# An antibody Fv against a DUF5615 domain-containing protein

The target was a DUF5615 domain-containing protein from Pseudomonadota.

Target sequence: MTESSRPAWLLDENFPEPAVAHLRASGWDVLAISDTHAALDDADVLSLALDEHRWLATFDRDFGDLIFHQKLPPPPLTLLLRVTSYGPEEPAQWIEQLFDQGQLHLGCFHIFDGRTVRRRPQVRVLG

Starting heavy (HC) and light (LC) chains, each numbered sequentially: VH: EVQLVQSGAEVKKPGASVKVSCKASGYTFTSHLMHWVRQAPGQGLEWIGFIKPSNGHATYRRKFQGRVTMTADTSTSTVYMELSSLRSEDTAVYYCARVNPGSKRPSLDYWGQGTLVTVSS VL: DVQVTQSPSSLSASVGDRVTITCRSSQSPMSKYSKRYASWYLHKPGKAPQLLIYETSKLASGVPDRFSGSGSGTDFTLTISSLQPEDFATYYCQQIDGIYLTFGQGTKVEIK

In silico complex, binder last:
Amino acid sequence: MTESSRPAWLLDENFPEPAVAHLRASGWDVLAISDTHAALDDADVLSLALDEHRWLATFDRDFGDLIFHQKLPPPPLTLLLRVTSYGPEEPAQWIEQLFDQGQLHLGCFHIFDGRTVRRRPQVRVLG
Amino acid sequence: EVQLVQSGAEVKKPGASVKVSCKASGYTFTSHLMHWVRQAPGQGLEWIGFIKPSNGHATYRRKFQGRVTMTADTSTSTVYMELSSLRSEDTAVYYCARVNPGSKRPSLDYWGQGTLVTVSS
Amino acid sequence: DVQVTQSPSSLSASVGDRVTITCRSSQSPMSKYSKRYASWYLHKPGKAPQLLIYETSKLASGVPDRFSGSGSGTDFTLTISSLQPEDFATYYCQQIDGIYLTFGQGTKVEIK
Repeated sequence: MTESSRPAWLLDENFPEPAVAHLRASGWDVLAISDTHAALDDADVLSLALDEHRWLATFDRDFGDLIFHQKLPPPPLTLLLRVTSYGPEEPAQWIEQLFDQGQLHLGCFHIFDGRTVRRRPQVRVLG
Repeated sequence: EVQLVQSGAEVKKPGASVKVSCKASGYTFTSHLMHWVRQAPGQGLEWIGFIKPSNGHATYRRKFQGRVTMTADTSTSTVYMELSSLRSEDTAVYYCARVNPGSKRPSLDYWGQGTLVTVSS
Repeated sequence: DVQVTQSPSSLSASVGDRVTITCRSSQSPMSKYSKRYASWYLHKPGKAPQLLIYETSKLASGVPDRFSGSGSGTDFTLTISSLQPEDFATYYCQQIDGIYLTFGQGTKVEIK
């Protein structure tokens, strides 16, 4: 893979600091909400991801409601990590693994449960 | 007492670089973001970016991306801002400022005294 | 990019006057779904800026209660209820777009 083909990420405030550090050490372009000391609500996080053209990674299920029910403009890609027990670097390892395996599809909302990933198109519903 | 003490005034030629220092005291250095803001003569305040001293992460306004580098030295409680490829428009007073820990959104509660950088041919 | 505009750019006032300064930002498509906040600073020549108000209406430590802030959406106001000699200065509002700070152009308050 080439450095220029890797997406930029936005990591919500719940990402462990060791996972953020892991991704940065691996050469990913990462913006972590935990580094900003800003108490952004979920709509602000979506707006930032969209405006920065960043793939969103989150543990917060509320983003699904914002995108599918409230119809907010989605980021290029969303990854929801629905895992409750993990080591501090595991979220970074999951992101890298899913990306390297080609499991992350542009324009989709992904749900990873620790073993498998499900995905759903997040394009706006017309009408 | 919180204090931010900046390095002295600098005179530079176009195309050069400048590195301004900001030494912090009176609080836990690694617990607060440090922002940089400048003011050109006759102009308002212009935000440049911030650094998180505990891990060295910096975020810059896009206008400065590629020309600015912020670093932190936790052993001396000092942050640095380096601006490269200087132009006459970069003539300004440069301030470091600490993020207000009591605010849910960034505001800047303590400021350094300012460092005048003059870029002249 | 969010643009922040203060009104007025300057004003002349006397000690004891009530002064009101407004601050408006351009609106992004997402701004109707997220709450915006403003901070206000006082700046005198040769001195560092001083934080007056944060989170729209919260008074910074040591700031007299003649200063107050209000507003919502993209529009915010700083009020000085009774201007004092030390209040002649330039005032800046600061709004936040995501994690990026943007200052207004400033409002100079001069003695009449």

All structures and outcomes here were predicted by a structural model, and none was verified by measurement.

## Heavy-chain loops and CDR-L1

Variant 1, HC L33T, K52R and N55D, was likely very detrimental to binding relative to the starting design. Originally, HC Leu33 lay against target Thr36 and His37, HC Lys52 formed salt bridges with target Glu17 and Asp35, and HC Asn55 hydrogen-bonded to that same aspartate. The variant could not be placed reliably. An acid beside target Asp35 may have been repelled, but no change was isolated. The start remained the working design.

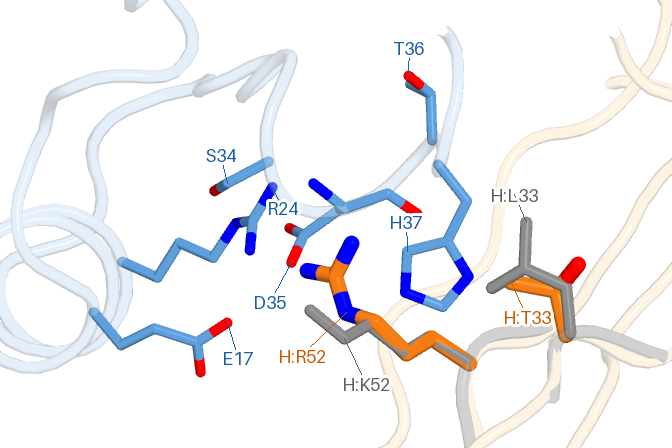
HC K52R and L33T overlaid on the earlier pose near target Glu17, Asp35, Thr36 and His37, with old side chains gray, new ones orange and target residues blue. Dashes in these pictures mark polar contacts in a single prediction; the text counts only contacts that most of the models share.

Bottom line on variant 2, HC K104P with LC S34R: improved predicted binding. HC Pro104 kept the lysine's backbone hydrogen bond to target Ala39 and added packing there. LC Arg34 only grazed target Asp44 and Ser47, whereas the serine had hydrogen-bonded to Asp44, and HC Arg105 lost its salt bridge to that aspartate. Proline may have steadied the loop, though the credit could not be divided. This became the working design.

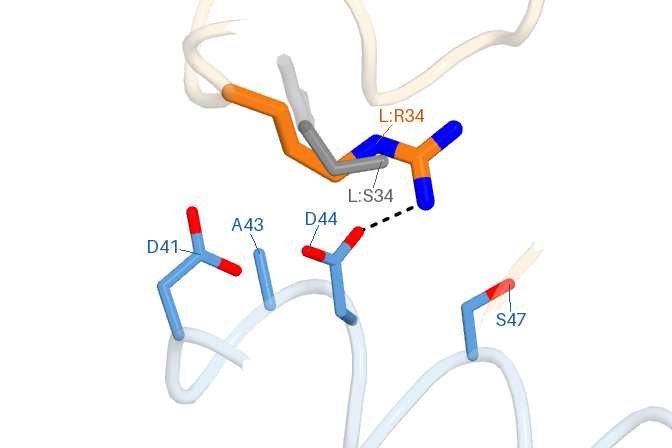
LC S34R beside target Asp44 and Ser47.

Predicted affinity for variant 3, HC R105S with LC R34H and I99T, went down sharply. In the working design, HC Arg105 hydrogen-bonded to the backbone of target Ala39, LC Arg34 sat near target Asp44, and LC Ile99 rested on target Leu31 and Thr36. No dependable pose emerged. Removing positive charge near an acidic surface and shrinking a hydrophobic contact were both plausible costs.

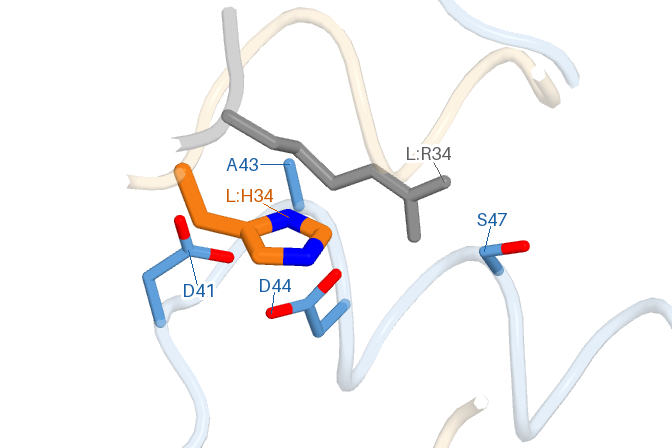
LC R34H overlaid on the earlier pose near target Asp44 and Ser47.

In this binder, HC H32Y with F50Y (variant 4) greatly reduced predicted binding. HC His32 had made no lasting target contact, while HC Phe50 had leaned on target Thr36. The variant's placement was too uncertain to read new contacts. Tyrosine adds a hydroxyl that needs room and a polar partner, and the site beside target Thr36 may have offered neither.

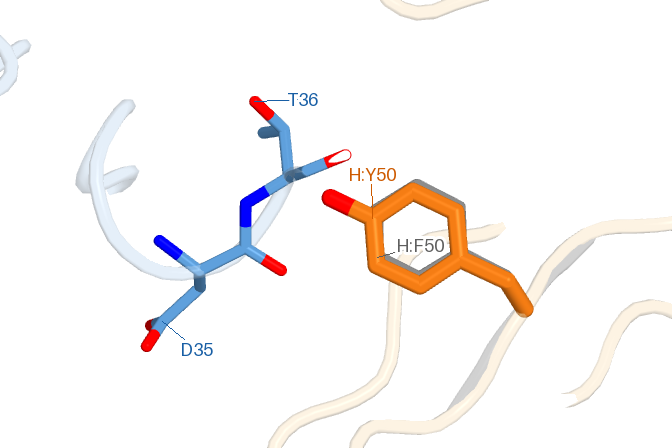
HC F50Y overlaid on the earlier pose near target Asp35 and Thr36.

Variant 5, HC L33F and R105L with LC M30L, was likely detrimental to binding relative to the working design. HC Phe33 kept the contacts with target Thr36 and His37 and also reached Asp35. LC Leu30 traded target Ser47 for Leu50 and Pro73. HC Leu105 lost the arginine's hydrogen bond to target Ala39, and HC Pro106 came off target Ala38. The new packing apparently did not repay the looser hold of CDR-H3.

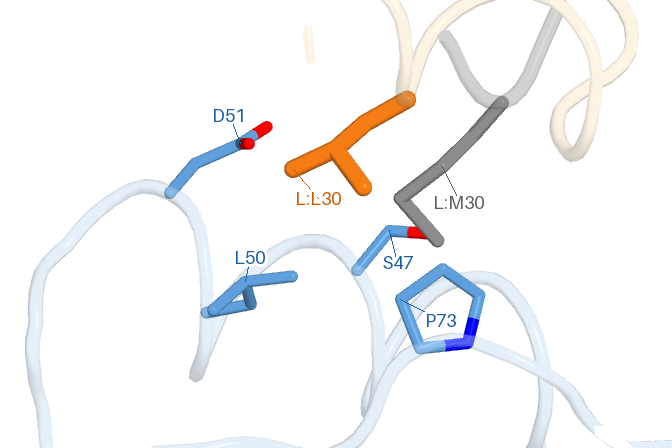
LC M30L near target Ser47, Leu50 and Pro73, with the old binder overlaid on the new pose.

Bottom line on variant 6, HC H57Q: predicted binding essentially unaffected. Like the histidine, HC Gln57 hydrogen-bonded to target Arg24 and lay against Arg24 and Asp35. Glutamine has a similar reach and can also accept a hydrogen bond, which probably explained the tolerance. The working design kept histidine.

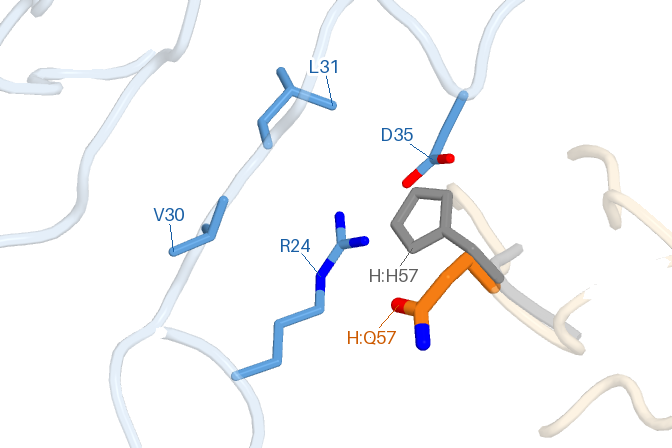
HC H57Q beside target Arg24 and Asp35.

Predicted affinity for variant 7, HC L33H with F50Y, fell steeply. HC Leu33 and Phe50 had together covered target Thr36, with the leucine also meeting target His37. Both changes put polar atoms into this nonpolar cover, and no credible complex resulted. Tyrosine at HC 50 again accompanied a large loss, although again with a companion change.

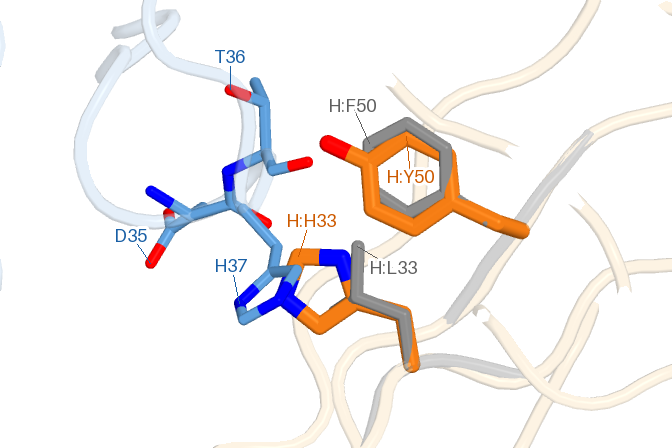
HC L33H and F50Y overlaid on the earlier pose near target Asp35, Thr36 and His37.

## The CDR3 loops and their neighbors

In this binder, HC N100Y and P101E with LC Y100F (variant 8) boosted predicted binding. HC Asn100 had only brushed target His37, whereas HC Tyr100 hydrogen-bonded to it through its backbone. HC Glu101, like the proline, scarcely met that histidine. LC Phe100 gave up the tyrosine's hydrogen bond to target Glu52, stayed against that residue and gained packing on target Leu48. Either the backbone bond or the hydrophobic contact could have helped. All three changes were carried forward.

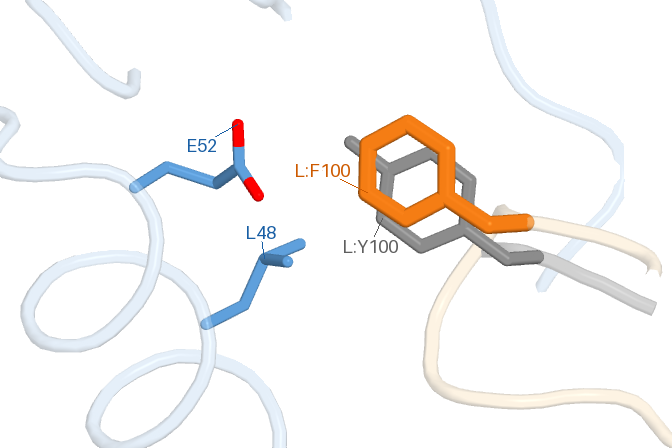
LC Y100F beside target Leu48 and Glu52.

Variant 9, HC F50Y with LC R34T, was likely very detrimental to binding relative to the new working design. There, LC Arg34 lay along target Asp44, hydrogen-bonded to Ser47 and formed a salt bridge with Asp51. The threonine merely rested against target Ala43 and Asp44. HC Tyr50 skimmed target Asp35 and Thr36, losing the phenylalanine's packing. The pose shifted, and LC Met30 left target Leu50 and Asp51. Both changes plausibly contributed.

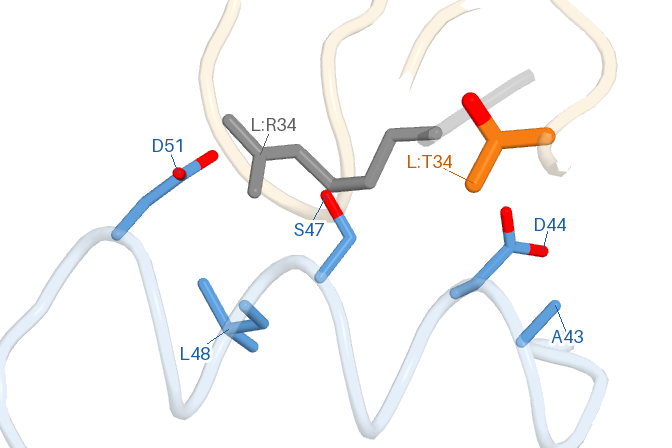
LC R34T near target Ala43, Asp44, Ser47 and Asp51.

Bottom line on variant 10, HC N55S: poorer predicted binding. HC Asn55 had hydrogen-bonded to target Asp35, while the serine held no consistent contact. Serine is also polar but was probably too short to reach. Because this change came alone, it gave direct support for asparagine here.

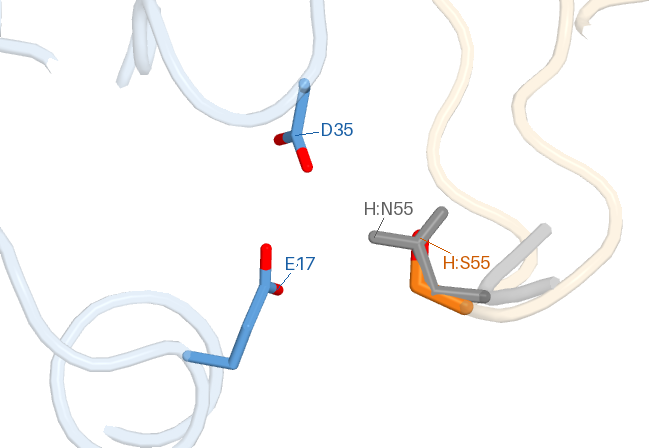
HC N55S near target Glu17 and Asp35.

Predicted affinity for variant 11, HC L33E and K52Y with LC Y33M, dropped heavily. HC Leu33 had covered target Thr36 and His37, HC Lys52 had paired with target Asp35 and bonded to the backbone of target Ser34, and LC Tyr33 had rested on target Leu72 and Pro73. The model found no trustworthy arrangement. Adding an acid while removing a lysine probably suited the surroundings of target Asp35 poorly.

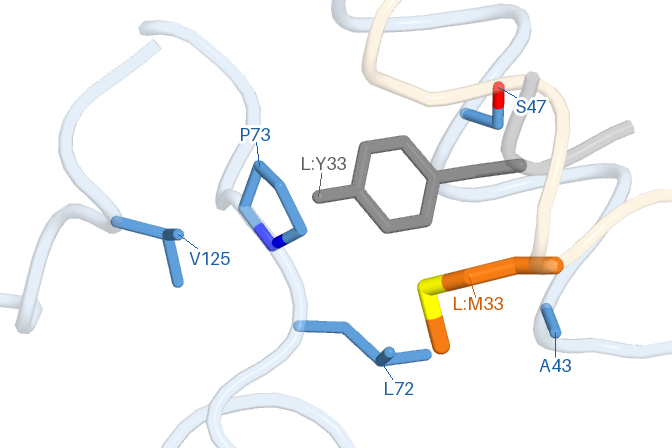
LC Y33M overlaid on the earlier pose near target Leu72 and Pro73.

## CDR-L3 and the target helix around Ser47

In this binder, LC G98R (variant 12) boosted predicted binding. The glycine had made only glancing contact with target Ala38 and Leu40. LC Arg98 stretched across target Asp44 and Leu48, hydrogen-bonded to the side chain and backbone of Ser47, and formed a salt bridge with Asp51. Its long stem and charged tip appeared to suit this acidic helix, outweighing the contacts lost by LC Met30 with target Leu50 and Asp51 and by LC Tyr33 with target Pro73. This became the working design.

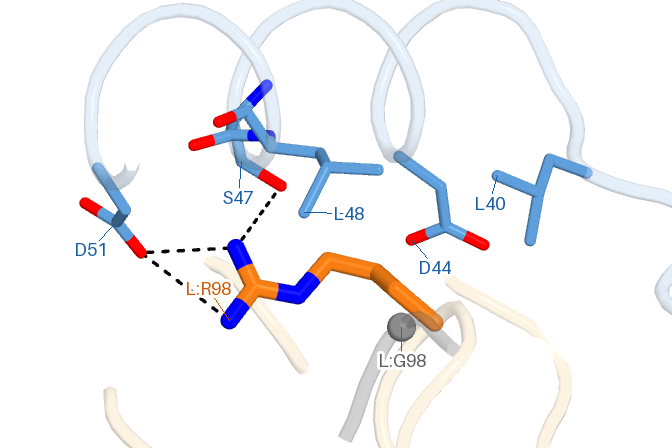
LC G98R beside target Asp44, Ser47, Leu48 and Asp51.

Variant 13, HC H57M with LC I99M, was likely detrimental to binding relative to that design. HC Met57 still touched target Arg24 but lost the hydrogen bond to it and the contact with Asp35. LC Met99 kept the isoleucine's partners, target Leu31, Thr36 and Leu48. Elsewhere, HC Arg62 lost its salt bridge to target Glu52, and HC Glu101 replaced HC Val99 and Tyr100 at target His37. Given the earlier tolerance of glutamine, lost polarity at HC 57 was a reasonable suspect.

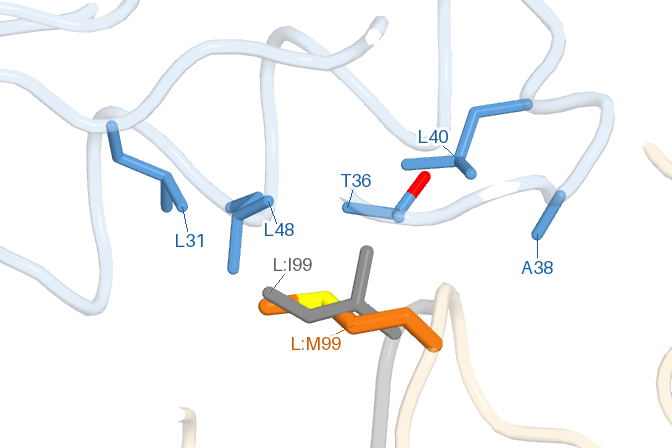
LC I99M among target Leu31, Thr36 and Leu48.

Bottom line on variant 14, LC R34S, I96N and R98G: much poorer predicted binding. LC Arg34, by now salt-bridged to target Asp44, gave way to a serine that hydrogen-bonded there. LC Gly98 lost the arginine's whole network on the helix and only grazed target Leu40. Neither residue at LC 96 made steady target contact. CDR-H3 contacts around target His37 also rearranged, but losing the arginines seemed the likeliest cause.

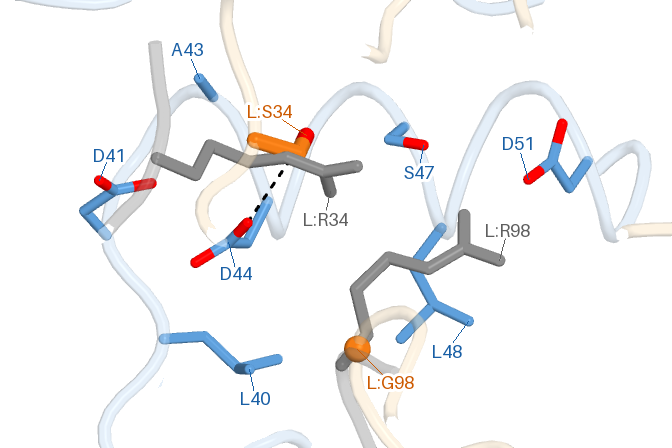
LC R98G and R34S near target Leu40, Asp44, Ser47 and Asp51.

Predicted affinity for variant 15, HC V99L with LC R98K and F100V, went down. HC Leu99 met target His37 as the valine had. LC Lys98 kept the salt bridge to target Asp51 and the bond to the Ser47 side chain, but not the bond to its backbone. LC Val100 no longer reached target Leu48. HC Tyr100 and Ser103 lost their backbone bonds to target His37, which HC Glu101 engaged instead. Several modest losses may have added up.

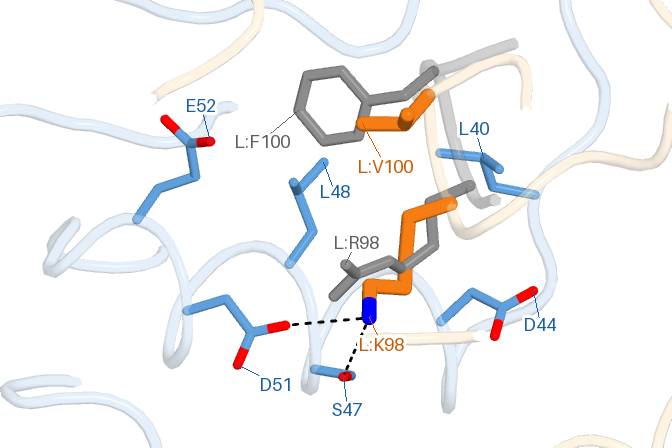
LC R98K and F100V near target Ser47, Leu48, Asp51 and Glu52.

In this binder, HC S103G and P104K with LC R98Y (variant 16) reduced predicted binding. HC Gly103 lost the backbone bond to target His37, while HC Lys104 kept the one to target Ala39. LC Tyr98 covered much the same surface as the arginine but offered target Asp51 a hydrogen bond in place of a salt bridge. HC Phe50, Val99 and Tyr100 also lost contacts at target Thr36 and His37, which gains by HC Glu101 and Arg105 apparently did not offset.

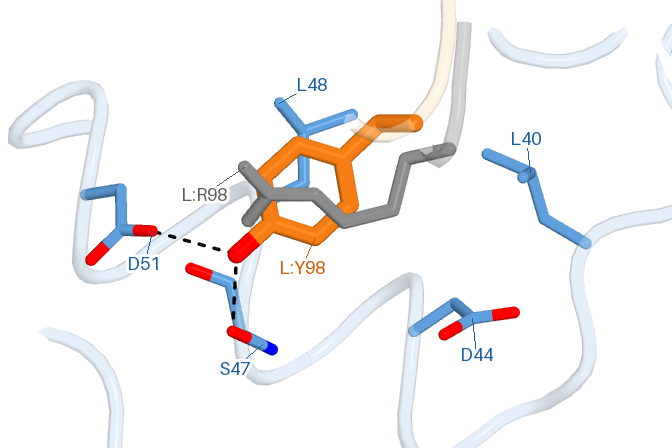
LC R98Y beside target Asp44, Ser47, Leu48 and Asp51.

## The whole interface

The best design was variant 12, carrying HC N100Y, P101E and K104P with LC S34R, G98R and Y100F. It was predicted to bind far better than the start, and its interface was modeled with confidence.

Final sequence: VH: EVQLVQSGAEVKKPGASVKVSCKASGYTFTSHLMHWVRQAPGQGLEWIGFIKPSNGHATYRRKFQGRVTMTADTSTSTVYMELSSLRSEDTAVYYCARVYEGSPRPSLDYWGQGTLVTVSS VL: DVQVTQSPSSLSASVGDRVTITCRSSQSPMSKYRKRYASWYLHKPGKAPQLLIYETSKLASGVPDRFSGSGSGTDFTLTISSLQPEDFATYYCQQIDRIFLTFGQGTKVEIK

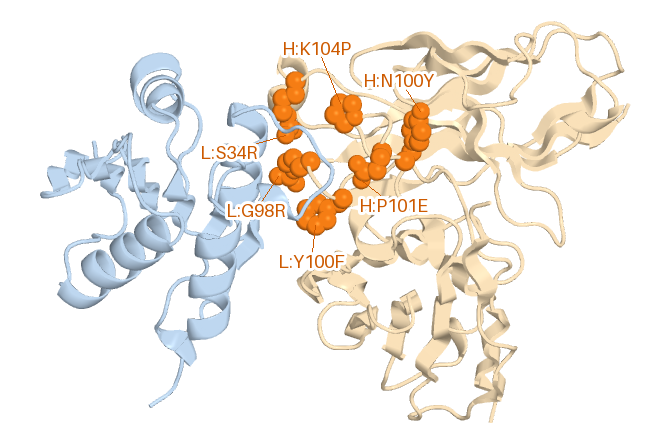
The whole final complex, with the target pale blue, the binder pale orange and side chains that differ from the start as orange spheres.

The predictions favored positive side chains facing the target's acids: HC Lys52 at Glu17 and Asp35, HC Arg62 at Glu52, LC Arg34 at Asp44 and LC Arg98 at Asp51. Of these, only LC Arg98 showed its benefit in isolation. They also favored polar groups with enough reach, namely asparagine at HC 55 for target Asp35 and histidine or glutamine at HC 57 for target Arg24.

Between these anchors, the preferred side chains were nonpolar, with HC Leu33 and Phe50 over target Thr36, LC Ile99 over target Leu31 and Leu48, and LC Phe100 also on Leu48. CDR-H3, carrying Tyr100, Ser103, Pro104 and Arg105, held target His37 and Ala39 through hydrogen bonds involving backbone atoms.

The predictions argued against shortening HC 55 to serine. With less certainty, because the changes came in groups, they also disfavored tyrosine at HC 50, polar or acidic residues at HC 33, a small side chain at LC 100, and replacing HC Lys52, HC Arg105, LC Arg34 or LC Arg98.